Our target was the chemotaxis protein CheX from Georgenia, and our starting design was an 86-residue minibinder.

Target sequence: MSLVWPAPLDARVASVLTVAEDVFAAMVDGEPGHLSPLTVARRTAPDPLHAWVDIAGEIPVRVVLSAGRRTAGLLARELAGFAPDEEVSESEVADAFGEVANMLGGNLKGMQPPGSSLGLPRVAEVPPPGKISFEVALDWRGHEIVVSVLTPTSG

Starting design: MKILLKILEKILSVPSKDKKLEFFLQQIENRIEYLENDKELSKEEKEYIKSIIKKILEIALKNEKLTEEQKDKIKILIERIEKVKI

The binder's N-terminal loop hydrogen-bonded through its backbone to target Asp95. Its first helix lay against target Leu79, Ala80 and Phe82, with binder Lys6 forming a salt bridge to Glu86. Its second helix reached from target Ala26 and Met27 to the loop around Leu120.

All structures and outcomes here were computed, and none came from an experiment. Each round mutated the best design so far, the incumbent, and was judged against it.

## Round 1: Gln27Arg

In the model, Gln27Arg appeared to make the binder better at binding CheX. On the second helix, glutamine had hydrogen-bonded to target Asn102 and touched Met103. Arginine kept Met103, added Gly106 and hydrogen-bonded to Asn107 instead, so its longer reach probably helped. This became the incumbent.

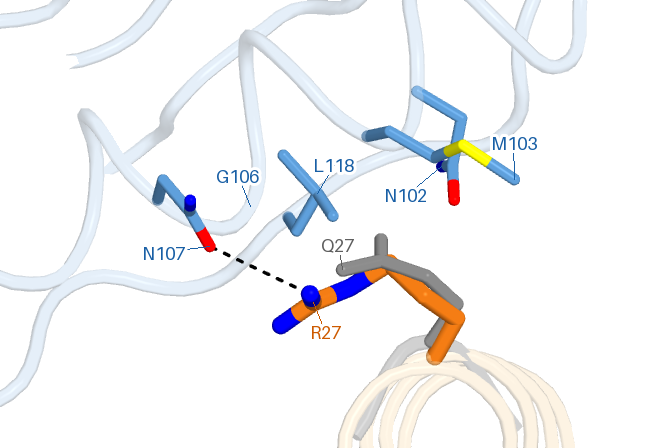
Gln27Arg near Met103, Gly106 and Asn107, with the old side chain gray, the new one orange and target residues blue. The close-ups each come from a single predicted structure, whose polar contacts are dashed; the discussion ignores those that don't recur across predictions.

## Round 2: Lys2Gln/Arg27Glu

Lys2Gln/Arg27Glu was predicted to disfavor binding. Gln2 lost the backbone hydrogen bond to target Asp95. Glu27 traded Asn107 for Asn102 and brought negative charge near target Glu99. Repulsion was plausible, although either mutation could have been responsible.

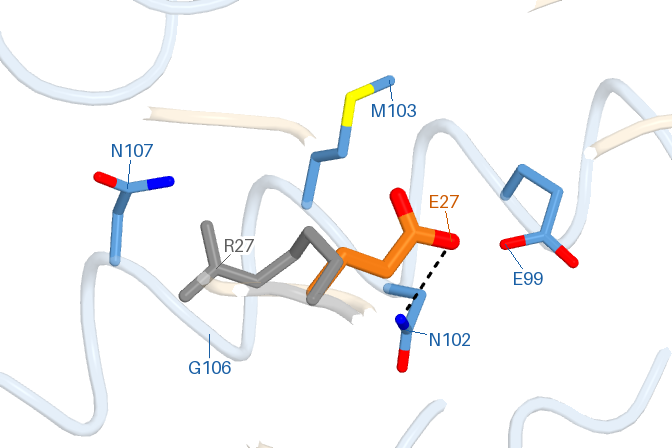
Arg27Glu beside target Glu99, Asn102 and Asn107.

## Round 3: Lys6Met

Modeling suggested that Lys6Met cost the binder a great deal of affinity. Methionine still rested on target Ala80 and Phe82 but, being uncharged, could not pair with Glu86. Binder Met1 and Lys2 also lost their backbone bonds to Asp95.

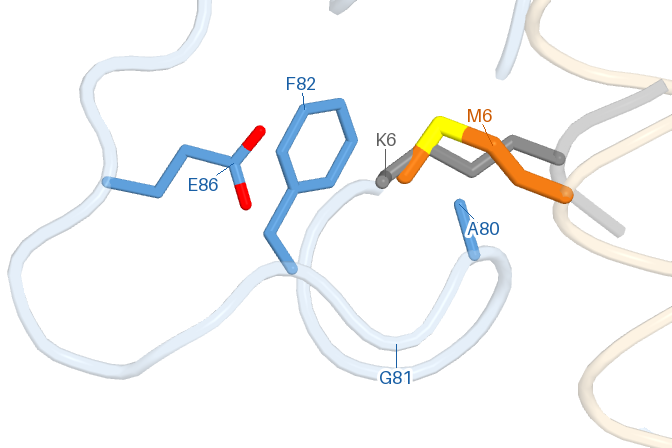
Lys6Met beside target Ala80, Phe82 and Glu86.

## Round 4: Lys6Val

Relative to the incumbent, Lys6Val seemed in the model to disfavor complex formation. The short valine touched only target Ala80, giving up Phe82 and Glu86. Both replacements for Lys6 had removed the salt bridge, suggesting that its charge mattered. We kept lysine.

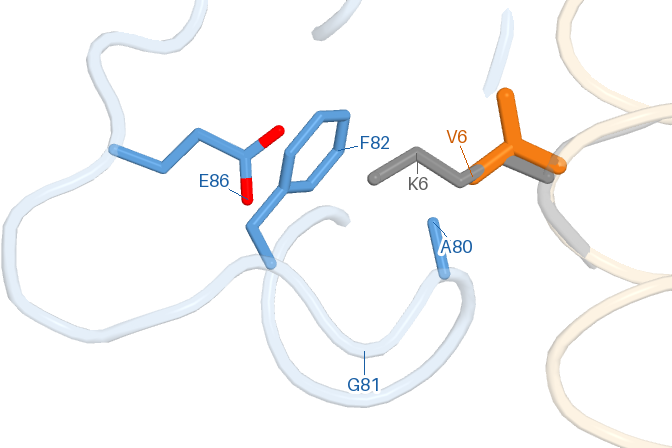
Lys6Val beside target Ala80, Phe82 and Glu86.

## Round 5: Tyr34Val

Tyr34Val left the modeled binder no better or worse at binding. Tyrosine, on the second helix, had covered target Gly119 and Leu120, while valine reached only Leu120. Binder Arg31 gained a hydrogen bond to Asn102, possibly compensating. Tyrosine stayed.

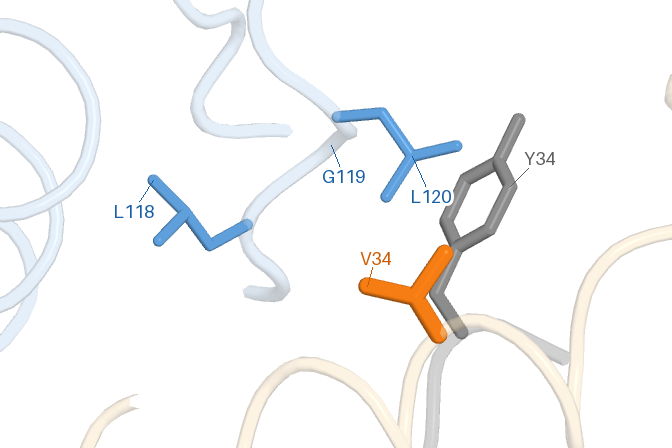
Tyr34Val against target Gly119 and Leu120.

## Round 6: Ile3Glu/Lys54Glu

Ile3Glu/Lys54Glu favored binding in the prediction. Ile3 had nestled among target Ala80, Phe82 and Ala96. The binder now shifted, placing Glu3 against Ser91 and Glu92 despite the latter's like charge. Binder Leu4 added a backbone bond to Asp95, Lys6 switched its salt bridge to Glu92, and Lys10 paired with Glu86.

Position 54, on the third helix, had no lasting target contact before or after. The new register may have explained the gain, but neither mutation was tested alone. Both were carried forward.

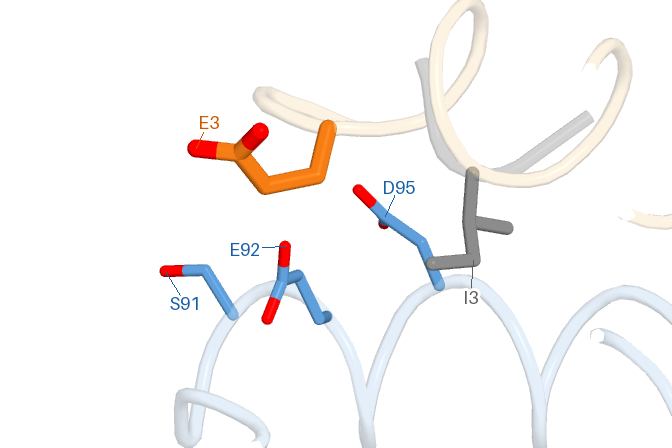
Ile3Glu near target Ser91, Glu92 and Asp95, with the old binder laid onto the new pose.

## Round 7: Tyr34Met

With Tyr34Met, the computed affinity fell sharply. Methionine kept target Leu120 but lost Gly119, and binder Arg31 lost Pro121. Valine had given up Gly119 harmlessly on an earlier incumbent, so that contact alone could not explain the drop.

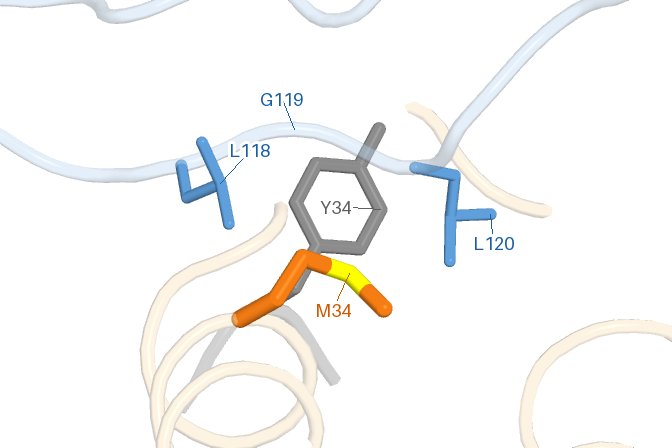
Tyr34Met against target Gly119 and Leu120.

## Round 8: Lys19Leu

Compared with the incumbent, Lys19Leu was predicted to hinder complex formation. Lysine, on the second helix, had leaned on target Ala26, which the shorter leucine only grazed. Binder Phe23 also lost Asn107. Reach may have mattered more here than hydrophobicity.

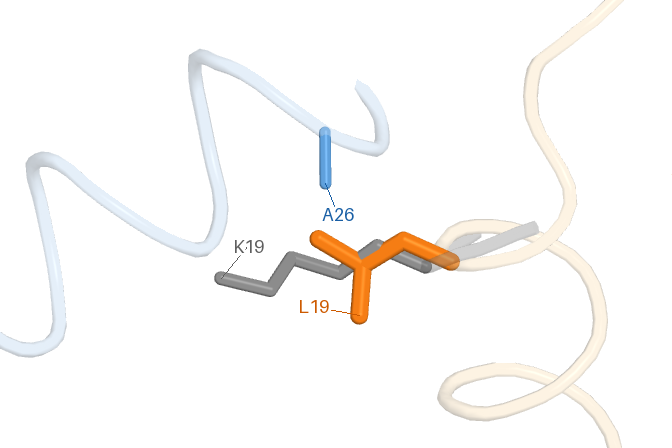
Lys19Leu beside target Ala26.

## Round 9: Lys10Arg/Arg31Tyr

In the model, Lys10Arg/Arg31Tyr made the binder worse at binding. Arg10 preserved the salt bridge to target Glu86 and added hydrogen bonds to the backbone of Ala80 and Gly81. Tyr31 touched Leu120 but replaced the Glu99 salt bridge with a hydrogen bond. The lost charge was a suspect, though it was not isolated.

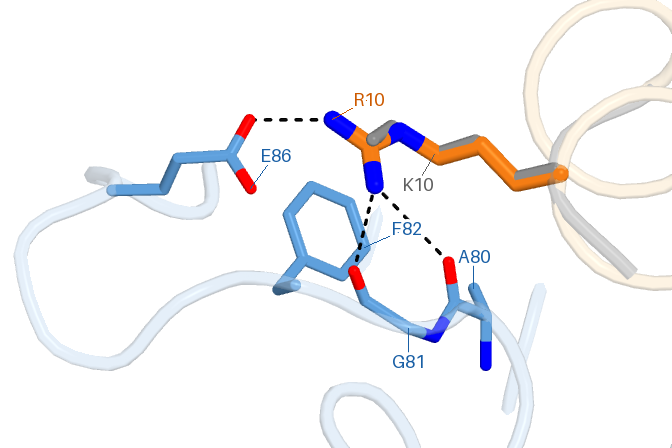
Lys10Arg beside target Ala80, Gly81, Phe82 and Glu86.

## Round 10: Ile11Met

Ile11Met had a neutral influence on predicted binding. Both side chains reached from the first helix to target Leu79 and Glu99, suggesting that either hydrophobic shape fitted. We retained isoleucine.

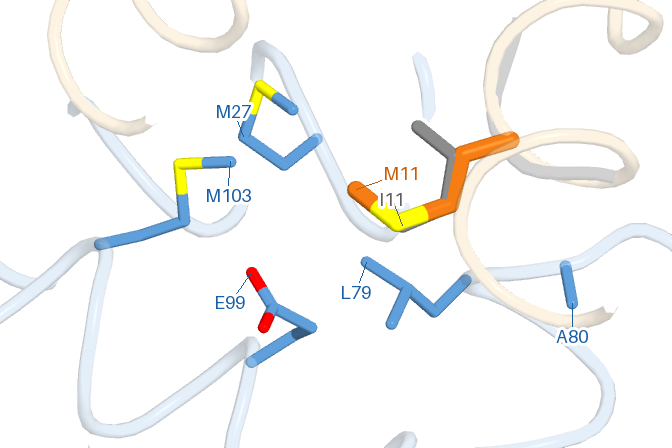
Ile11Met near target Leu79 and Glu99.

## Round 11: Glu3Leu/Lys20Asp

Modeling suggested a large loss of affinity upon Glu3Leu/Lys20Asp. Glu3 had sat against target Ser91 and Glu92, and Lys20 against Met27. The model could not place this variant reliably, leaving its contacts and the cause unknown.

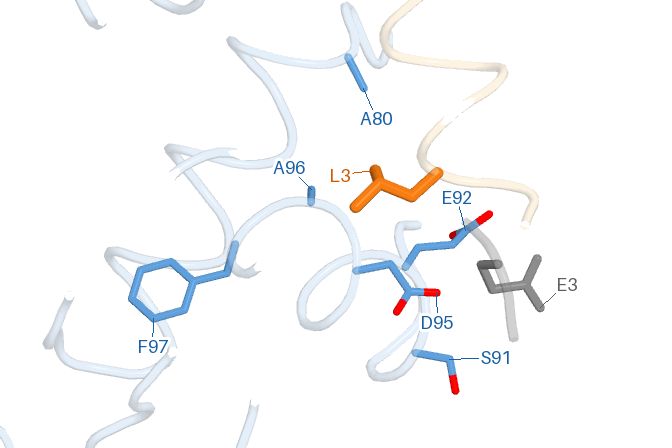
Glu3Leu near target Ser91, Glu92 and Asp95, with the variant laid onto the earlier design's pose.

## Round 12: Arg27Lys/Arg31Lys

Against the incumbent, Arg27Lys/Arg31Lys strongly disfavored the modeled complex. The arginines had engaged target Asn107 and Glu99, respectively, and no dependable binding arrangement emerged without them. Since lysine preserves charge, arginine's broad, hydrogen-bonding guanidinium group may have mattered at one or both sites.

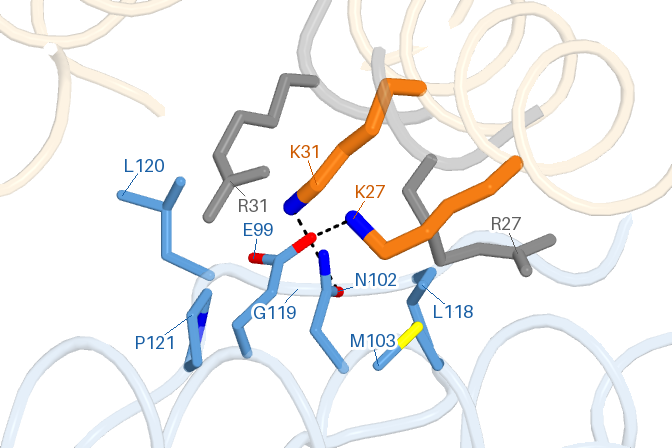
Arg27Lys/Arg31Lys near target Glu99, Asn102, Met103 and Pro121.

## Round 13: Glu3Ile/Tyr34Phe

Glu3Ile/Tyr34Phe appeared to leave the binder worse at binding in the model. Phe34 kept tyrosine's contacts. Ile3 returned to target Ala80 and Phe82 as the binder shifted, Lys6 went back to Glu86, and Leu4 lost Asp95. This reversal, with Glu54 still present, pointed to position 3 as setting the register, though Phe34 could have contributed to the loss.

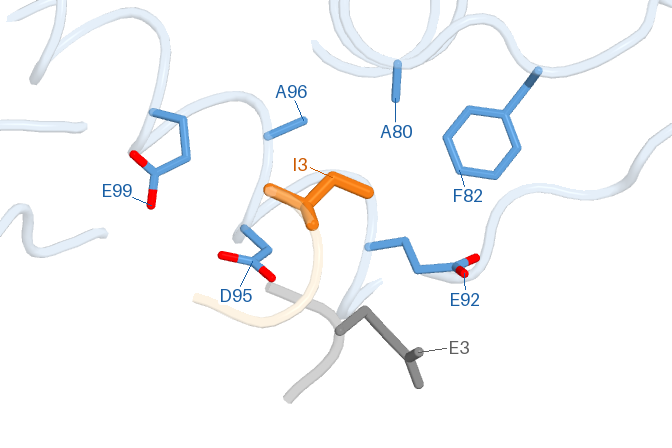
Glu3Ile near target Ala80, Phe82 and Ala96, with the old binder laid onto the new pose.

## Round 14: Lys2Arg/Leu4Ala

Lys2Arg/Leu4Ala was predicted to disfavor binding heavily, and the variant's placement was uncertain. Both original residues had bonded to target Asp95 through backbone atoms, which the replacements also possessed, so the contacts offered no simple explanation.

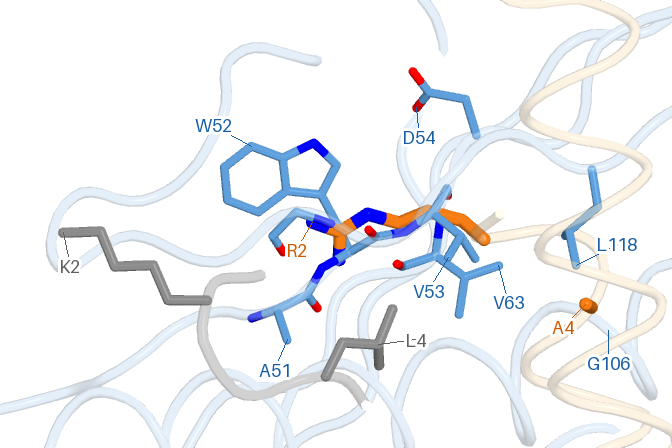
Lys2Arg/Leu4Ala laid onto the earlier design's pose, with target Trp52, Val53, Asp54 and Leu118 drawn.

## Round 15: Glu3Arg/Leu8Lys

Upon Glu3Arg/Leu8Lys, the binder lost much of its modeled affinity. Glu3 had adjoined target Glu92, and Leu8, on the first helix, had touched Glu99. Positive charges might seem to suit those acidic neighbors, yet the model found no convincing complex.

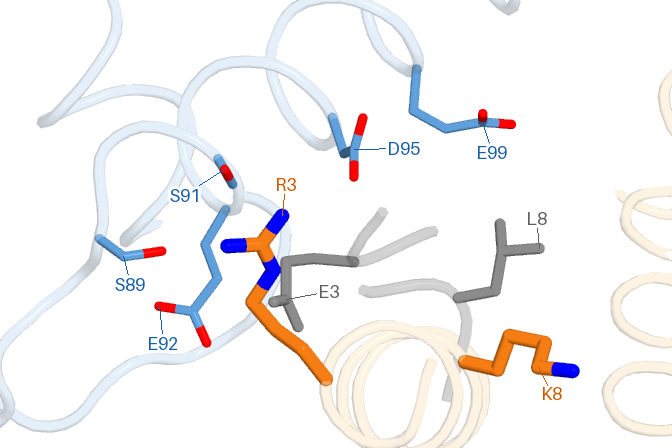
Glu3Arg/Leu8Lys near target Glu92, Asp95 and Glu99, with the variant laid onto the earlier design's pose.

## Round 16: Glu3Asp

Relative to the incumbent, Glu3Asp seemed to leave predicted complex formation unaffected. Aspartate kept the backbone bond to target Asp95 and hydrogen-bonded to Ser91, despite like charges on Glu92 and Asp95. Either acid apparently suited this spot, and glutamate stayed.

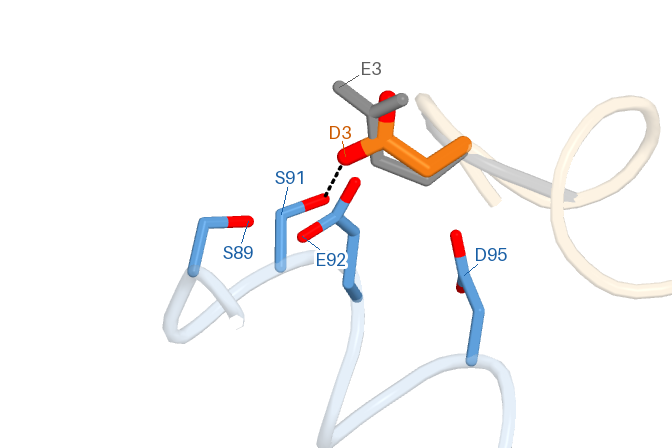
Glu3Asp beside target Ser91, Glu92 and Asp95.

## Round 17: Phe24Tyr

In the model, Phe24Tyr made for a poorer binder. Phenylalanine had only brushed target Met103, and tyrosine made no persistent contact. Binder Lys19, Phe23 and Arg31 lost Ala26, Asn107 and Pro121, respectively, so the added hydroxyl may have unsettled the second helix.

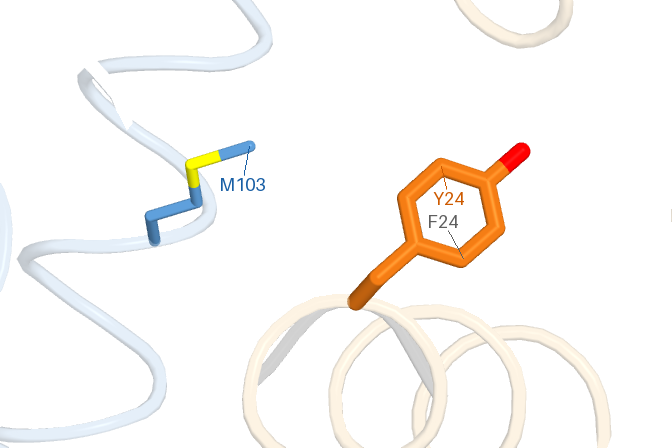
Phe24Tyr near target Met103.

## Round 18: Leu4Lys

Leu4Lys disfavored binding in the calculation. Lysine formed a salt bridge with target Asp95, but the backbone bonds to it from binder positions 1, 2 and 4 disappeared. The ion pair was probably a poor exchange for that anchoring.

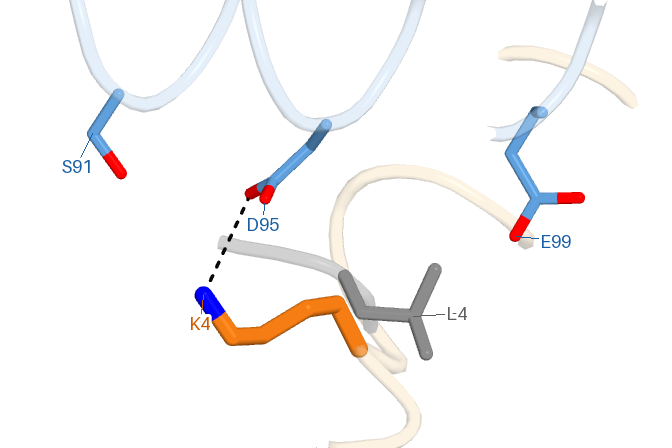
Leu4Lys beside target Ser91, Asp95 and Glu99.

## What CheX wanted

The best design came from round 6 and carried Ile3Glu/Gln27Arg/Lys54Glu. It had a confidently modeled interface and was predicted to bind far better than the start.

Final design: MKELLKILEKILSVPSKDKKLEFFLQRIENRIEYLENDKELSKEEKEYIKSIIEKILEIALKNEKLTEEQKDKIKILIERIEKVKI

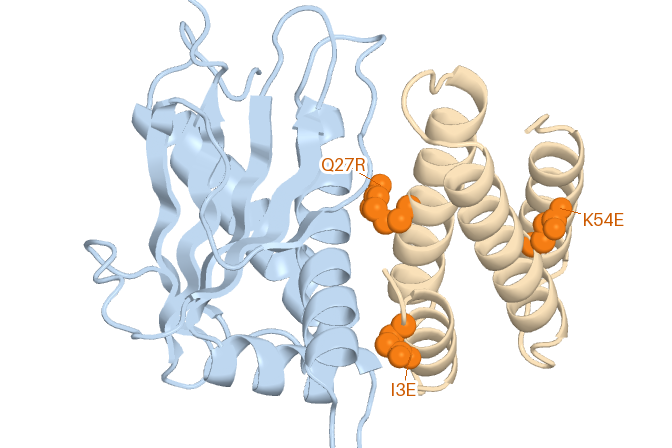
The whole final complex, with the target pale blue, the binder pale orange and side chains that differ from the start as orange spheres.

The predictions favored a binder whose N-terminal backbone gripped target Asp95, with an acid at position 3 and leucine at 4. On the first helix, they favored lysines at 6 and 10 facing target Glu92 and Glu86, and isoleucine or methionine at 11 against Leu79.

On the second helix, they favored Arg27 reaching target Asn107 and Arg31 pairing with Glu99, alongside Lys19 at Ala26, Phe23 at Met27 and Phe24 left unchanged. Tyr34 covered Leu120, where valine was tolerated in the earlier pose.

They argued against uncharged residues at 6, at least in that earlier pose, and against leucine at 19, methionine at 34 and swapping both arginines for lysine. They also discouraged adding positive charge merely because the target was acidic, especially at the cost of the backbone bonds to Asp95.